# Editing a minibinder against a bacterial acetyltransferase

The target is the bacterial [ribosomal protein bS18]-alanine N-acetyltransferase.

Target sequence: MTATIRPMQPADMNRVLAIERQCHGYPWPEEIFNDELAADHAHIDVLEEDGEIAGYLCWWLIAGEIEIQNVATALRYRRRGVGRRLMEYLLAEAARLEVSRMLLEVRVGNVGAIALYRAFGFTDCGLRRTYYPDGEDALLMEKFLGE

Starting binder sequence: RRRRLTKEELFAIFRRLMRRYNLGGRMSPESREEVIEERLQRFYARLVRRGDVDEDISVEDIYRALRRERP

Modelled complex:
């Protein structure tokens, strides 16, 4: 009964891709994950619980700002606090790295994710109409830190 | 780390941004150019303000170079 958050390793790829396909109608292909693993500004962290990957978080750190690029929770781990734990981890990293602002985009219909982000102090900062390929709008959210 | 980004490193970051939009399929084609340009300008302005990039690097040149790499 162990749960840890750690950097994604290449050996995690197939399991991460499987979760990506569960969670997103327009999933990232493997080559995008490989690009992110190779980039100094990009980070992928996985939550591993009992030898299984429960979810992961993809984020960029550039010029003192974090941009959340991808968040996913495996279907069988939903409603077990995976998203909350990933966010707690990222906010701890943001504090340690003295990040000034965090930004994200989320489907307007993803009321659960929006509620989670608001609970962590994110506020609405914009709307992009027809942002997603299926025509759904994106809510833009931000959190200011350390001021 | 506060080291300055080279022109090549900055191009690599924005090339990955373009690849994600082109390959990831998570953004409507109508939104791509506007979002990419907004992010480019935001990141560039922040990098210049912090002294992390050479001010002689033109945002327009970066964007134009990235567009030339599209299939």
């Amino acid at each position: 009964m162990t749960a840890t958050i750690r950097p994604m390793q290449p050996a995690d790829m197939n399991r991460v891709l499987a979760i990506e396909r569960q969670c997103h109608g327009y999933p990232w292909p493997e080559e995008i994950f490989n690009d992110e693993l190779a980039a100094d500004h990009a980070h992928i962290d996985v939550l591993e619980e009992d030898g299984e990957i429960a979810g992961y978080l993809c984020w960029w750190l550039i010029a003192g700002e974090i941009e959340i690029q991808n968040v996913a929770t495996a279907l069988r781990y939903r409603r077990r606090g995976v998203g909350r734990r990933l966010m707690e981890y990222l906010l701890a990293e943001a504090a340690r790295l003295e990040v000034s602002r965090m930004l994200l985009e989320v489907r307007v219909g993803n009321v659960g994710a929006i509620a989670l982000y608001r609970a962590f102090g994110f506020t609405d900062c914009g709307l992009r109409r027809t942002y997603y390929p299926d025509g759904e709008d994106a809510l833009l959210m931000e959190k200011f830190l350390g001021e | 780390r506060r080291r300055r980004l080279t022109k090549e490193e900055l191009f690599a970051i924005f090339r990955r941004l373009m690849r994600r939009y082109n390959l990831g399929g998570r953004m409507s084609p109508e939104s791509r150019e506007e979002v990419i340009e907004e992010r480019l300008q935001r990141f560039y302005a922040r990098l210049v303000r912090r002294g992390d990039v050479d001010e002689d690097i033109s945002v327009e040149d970066i964007y134009r170079a990235l567009r030339r790499e599209r299939p």

All structures and binding outcomes here are computer predictions, not measurements.

## p.Arg26Gln

This edit replaces the binder's loop residue Arg26, whose contacts are unknown because the starting design has no reliable placement on the target. The variant is predicted to bind less tightly than the start. It also lacks a reliable placement, so contacts cannot explain the difference.

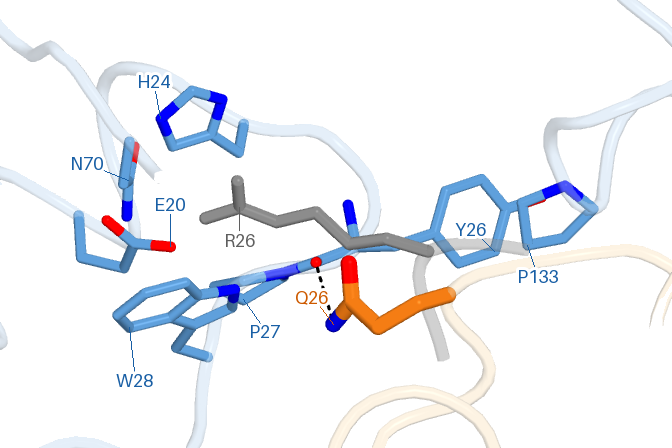
Close-up of p.Arg26Gln with target Glu20, Tyr26 and Asn70, showing the old side chain in gray, the new one in orange and target residues in blue. Each close-up shows one of several predicted models, with close polar atoms joined by dashes; the text counts only contacts that most of the models share.

## p.Gly25Pro

The binder's Gly25, in the same loop, has no dependable contacts either. With proline here, predicted binding is stronger than at the start. The binder now settles into a defined position, with Pro25 against target Tyr26, Trp28 and Pro29. Proline probably stiffens the loop while offering a nonpolar surface to these rings. The edit is kept.

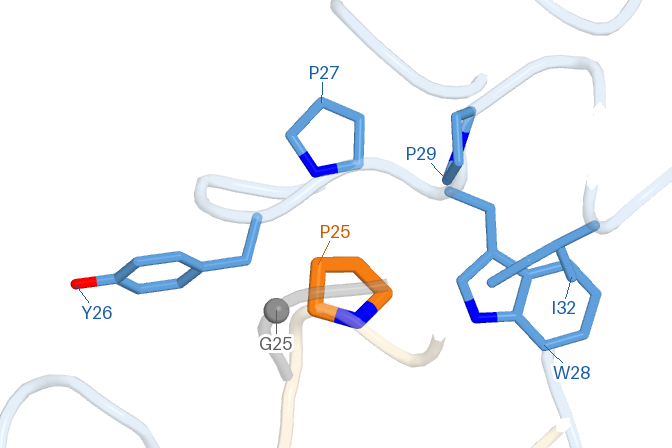
Close-up of p.Gly25Pro with target Tyr26, Trp28 and Pro29.

## p.Ser31Lys

Ser31, in the binder's second helix, grazes target Arg129, Thr130 and Tyr131. Compared with the best design so far, the lysine variant shows a predicted loss of affinity. Its placement becomes uncertain, perhaps because a long, positive side chain fits poorly beside target Arg129. Serine stays.

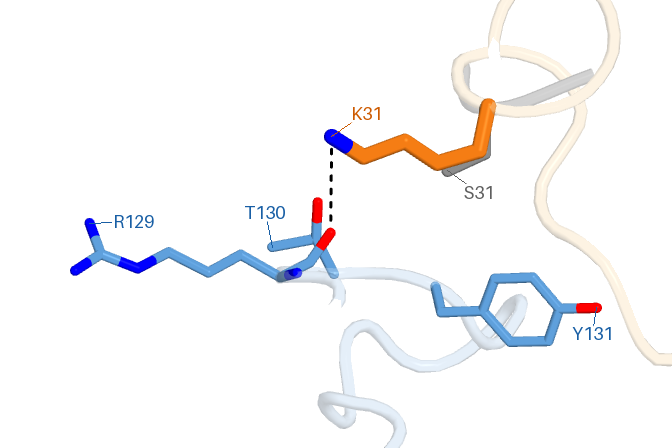
Close-up of p.Ser31Lys with target Arg129, Thr130 and Tyr131.

## p.Met27Val

The binder's loop residue Met27 rests against target Tyr131. The valine variant is predicted to bind about as tightly as the best design so far. Valine keeps that contact, suggesting that a smaller nonpolar group suffices, though binder Phe43 loses touch with target Glu67. Methionine is retained.

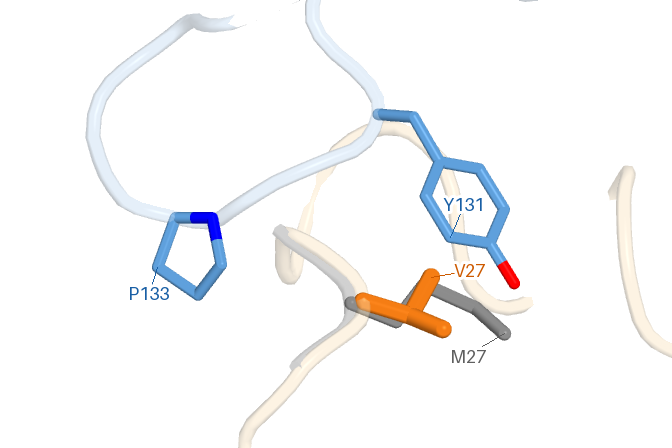
Close-up of p.Met27Val with target Tyr131 and Pro133.

## p.Arg20Glu

Arg20, in the binder's first helix, lies against target Trp28 and Trp60, forms a salt bridge with Glu36 and hydrogen-bonds to Gln69. With glutamate here, modelled binding is far weaker than in the best design so far. No reliable placement remains. A negative charge is probably repelled by target Glu36 and covers the tryptophans poorly. The edit is dropped.

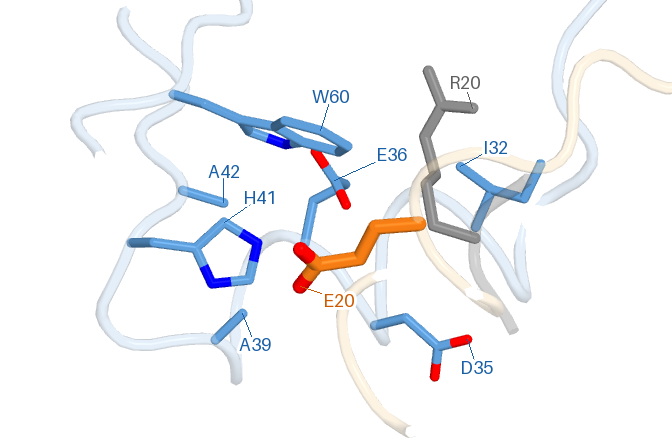
Close-up of p.Arg20Glu, laid onto the earlier design's pose, with target Ile32, Glu36 and Trp60.

## p.Phe43Tyr

Phe43, in the binder's second helix, contacts target Trp60, Ile62 and Glu67. Against the best design so far, the tyrosine variant gains predicted affinity. Tyr43 leaves target Trp60 but stays on Ile62 and hydrogen-bonds to Glu67, so its hydroxyl likely suits this border between nonpolar and acidic surfaces. Binder Leu17 also reaches target Ile62, and binder Arg42 no longer sits near the like charge of target Arg128. The edit is carried forward.

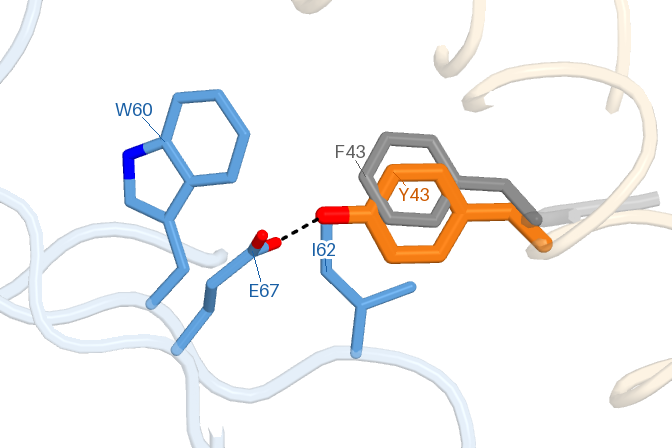
Close-up of p.Phe43Tyr with target Trp60, Ile62 and Glu67.

## p.Glu34Trp/p.Arg39Tyr/p.Arg46Glu

These edits all fall in the binder's second helix. Glu34 has no steady partner, Arg39 pairs with target Glu105 and hydrogen-bonds to Tyr131, and Arg46 pairs with target Glu65. The variant is predicted to bind far less tightly than the best design so far. Its placement is unresolved. Removing salt bridges and facing target Glu65 with another acid are plausible causes, but no single edit can be blamed. None is kept.

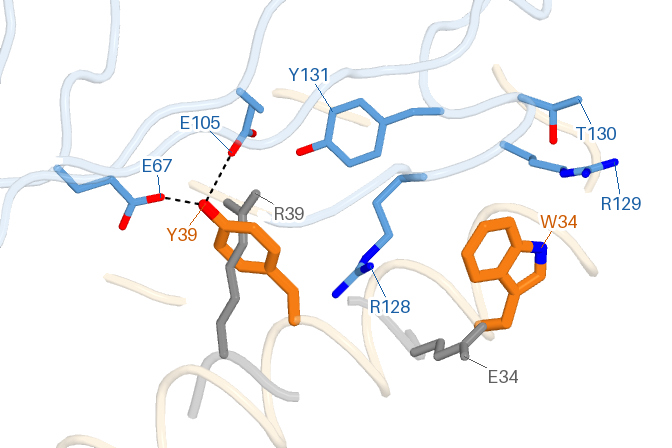
Close-up of p.Arg39Tyr and p.Glu34Trp with target Glu67, Glu105, Arg128 and Tyr131.

## p.Leu17Ala

Leu17, in the binder's first helix, nestles against target His41, Trp60 and Ile62. In the alanine variant, predicted binding is weaker than in the best design so far. Ala17 reaches only Trp60, probably leaving this largely nonpolar patch underfilled despite small contact gains elsewhere. Leucine stays.

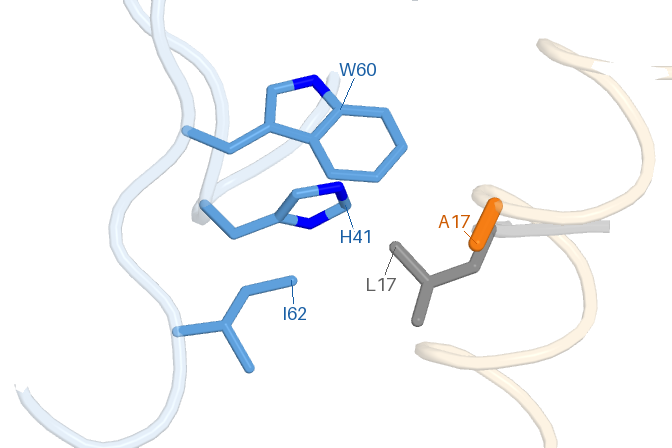
Close-up of p.Leu17Ala with target His41, Trp60 and Ile62.

## p.Arg26His

The binder's Arg26 now forms a salt bridge with target Glu20, hydrogen-bonds to Asn70 and the Tyr26 backbone, and lies against His24, Tyr26 and Tyr132. Relative to the best design so far, histidine brings a predicted loss of affinity. His26 keeps its hold on target Tyr26 and adds a hydrogen bond to Trp28, but loses Glu20, Asn70, His24 and Tyr132. It seems to lack the necessary reach and charge, and is not kept.

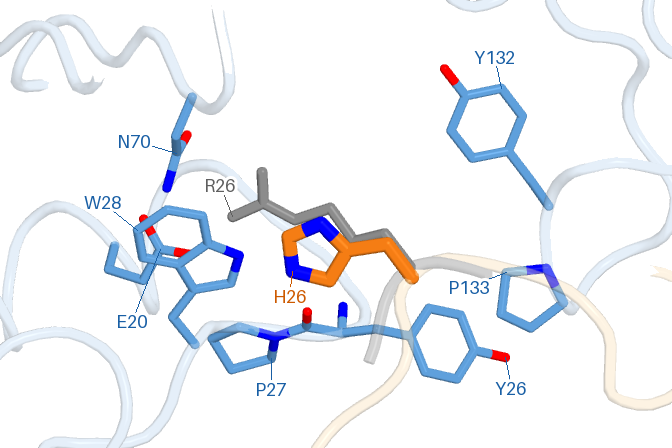
Close-up of p.Arg26His with target Glu20, Tyr26, Trp28 and Asn70.

## p.Leu47Phe

Leu47, in the binder's second helix, touches target Ala63. The phenylalanine variant is expected to bind about as tightly as the best design so far. The ring also reaches target Ile62, and binder Arg46 hydrogen-bonds to that residue's backbone, while binder Arg39 loses its bond to target Tyr131. These shifts may offset one another. Leucine is retained.

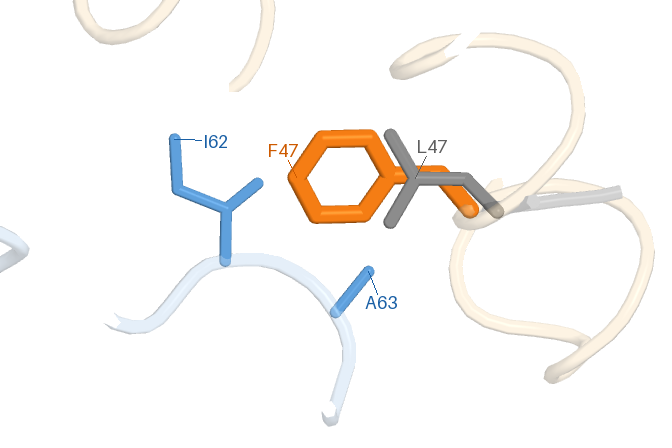
Close-up of p.Leu47Phe with target Ile62 and Ala63.

## p.Arg26Gln on the p.Gly25Pro/p.Phe43Tyr background

Glutamine again replaces binder Arg26, which here links target Glu20, Asn70 and the nearby aromatic residues. Modelled binding is far weaker than in the best design so far. The binder loses its defined position. Glutamine can hydrogen-bond but cannot form a salt bridge, which supports the inference that a long, positive side chain anchors this loop. Arginine stays.

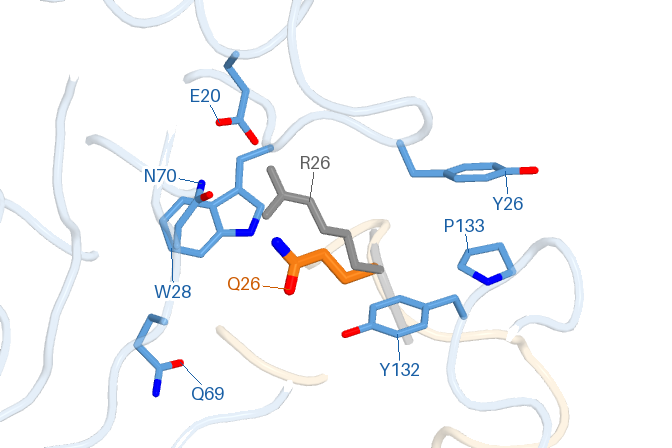
Close-up of p.Arg26Gln with target Glu20, Tyr26, Asn70 and Tyr132.

## p.Arg26Glu/p.Ser28Phe/p.Arg42Tyr

In the binder's loop, Arg26 pairs with target Glu20, and Ser28 hydrogen-bonds to the backbone of target Thr130 and Tyr131. Arg42, in the second helix, pairs with target Glu67 near the positive Arg101. Compared with the best design so far, the variant shows a large predicted loss of affinity. It has no dependable placement. Charge reversal opposite target Glu20 may contribute, but the edits' effects cannot be separated. All are discarded.

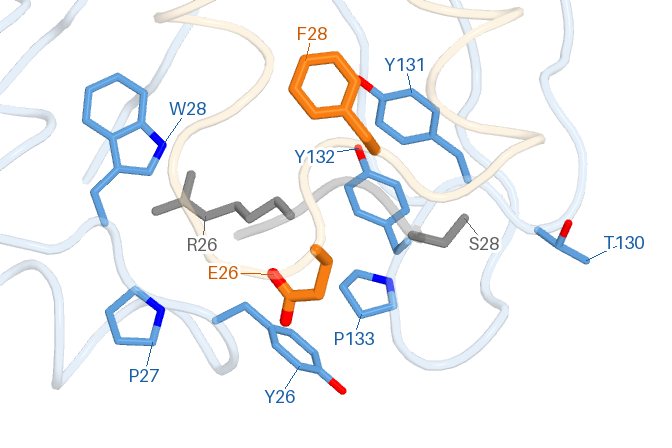
Close-up of p.Arg26Glu and p.Ser28Phe, laid onto the earlier design's pose, with target Tyr26, Trp28, Thr130 and Tyr131.

## p.Arg16Lys/p.Arg20Phe/p.Gly24Asn

In the binder's first helix, Arg16 rests on target Ala39 and Her41's position, histidine 41, while Arg20 contacts target Trp28, Trp60 and Gln69. The binder's loop residue Gly24 brushes target Ile32. The variant is predicted to bind far more tightly than the best design so far.

Phe20 gives up the Gln69 hydrogen bond and fits among target Trp28, Ile32, Glu36 and Trp60, whereas Lys16 and Asn24 make only glancing contacts. An aromatic ring filling this mostly nonpolar site is a plausible explanation, although no variant isolates it. All three edits are carried forward.

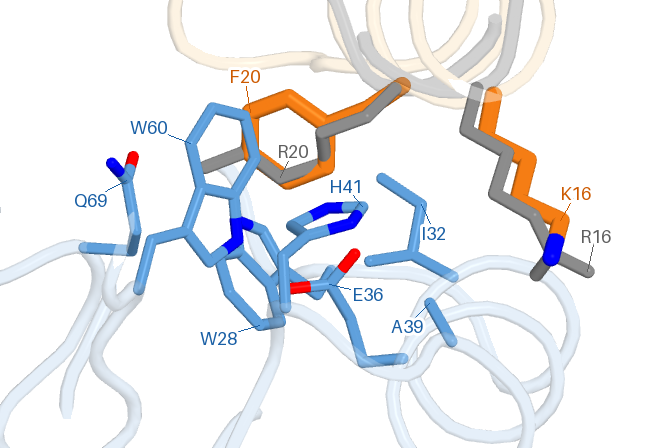
Close-up of p.Arg20Phe and p.Arg16Lys with target Trp28, Ile32, His41 and Trp60.

## p.Leu17Ile

The binder's Leu17 still contacts target His41, Trp60 and Ile62. With isoleucine, predicted binding is stronger than in the best design so far. Ile17 keeps Trp60 and Ile62 but leaves His41, and binder Lys16 settles onto target Ala39. The contacts alone do not explain the gain. Isoleucine may preserve the bulk that alanine lacked in a better-fitting shape. The edit is kept.

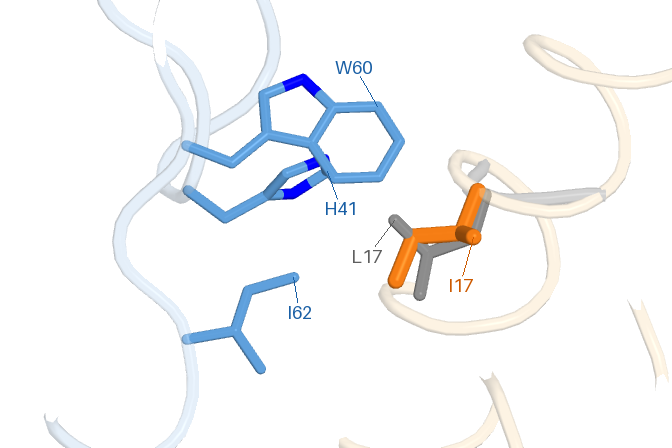
Close-up of p.Leu17Ile with target His41, Trp60 and Ile62.

## p.Ser28Asn

The binder's Ser28 hydrogen-bonds to the backbone of target Thr130, and its own backbone bonds to that of target Tyr131. Against the best design so far, asparagine leaves predicted affinity about unchanged. Asn28 preserves both bonds and leans on Tyr131, while binder Ile17 slips off target Ile62. Either small polar residue seems to serve, and serine stays.

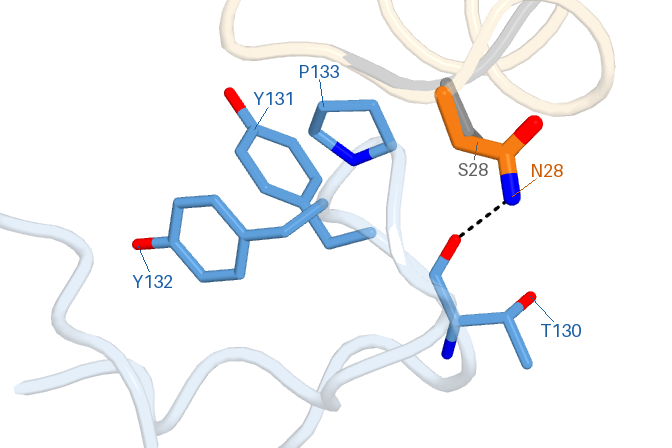
Close-up of p.Ser28Asn with target Thr130 and Tyr131.

## p.Ser28Tyr

Here tyrosine replaces binder Ser28, the partner of the target's Thr130 and Tyr131 backbone. The variant is predicted to bind less tightly than the best design so far. Tyr28 keeps the backbone pairing with Tyr131 and reaches target Pro133, but loses the Thr130 bond. Binder Ile17 again leaves target Ile62, but that was tolerated with asparagine, so the missing hydrogen bond is the likelier cause. The edit is dropped.

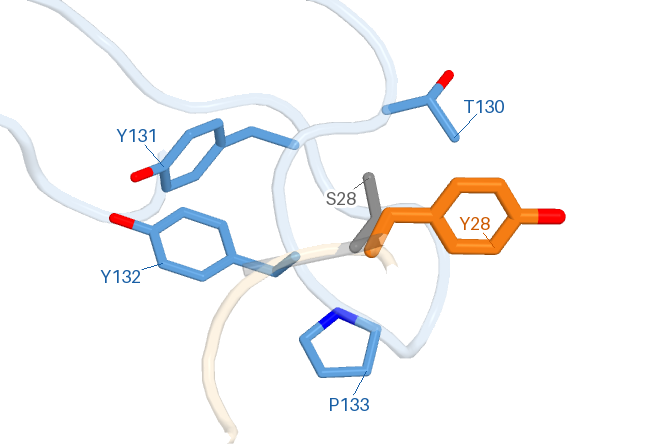
Close-up of p.Ser28Tyr with target Thr130, Tyr131 and Pro133.

## The final design

The best design overall carries p.Arg16Lys/p.Leu17Ile/p.Arg20Phe/p.Gly24Asn/p.Gly25Pro/p.Phe43Tyr. It is predicted to bind far more tightly than the start, with a confidently modelled interface.

Final binder sequence: RRRRLTKEELFAIFRKIMRFYNLNPRMSPESREEVIEERLQRYYARLVRRGDVDEDISVEDIYRALRRERP

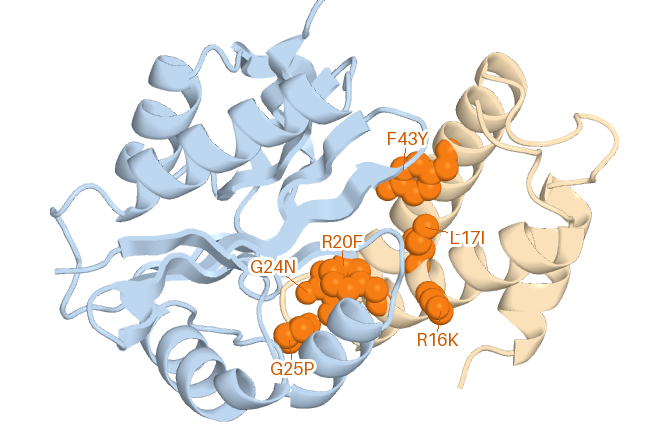
The whole final complex, with the target in pale blue, the binder in pale orange and side chains that differ from the start as orange spheres.

## What this target wants from a binder

In the binder's first helix, the predictions favor substantial nonpolar side chains: isoleucine at 17 against target Trp60 and Ile62, and phenylalanine at 20 among target Trp28, Ile32 and Trp60, though the latter was tested only alongside other edits.

In the binder's loop, they favor proline at 25 against the target's rings, arginine at 26 reaching target Glu20 and Asn70, and a small polar residue at 28 bonding to the target's Thr130 backbone.

In the second helix, they favor tyrosine at 43, spanning target Ile62 and Glu67. Binder arginines 39, 42 and 46 meet the acidic patch of target Glu65, Glu67 and Glu105, although their individual worth is untested. Positions 27 and 47 each tolerate another nonpolar residue.

The predictions argue against alanine at binder position 17, an acid at 20, lysine at 31, a bulky ring at 28, and any of the tested replacements for the arginine at 26.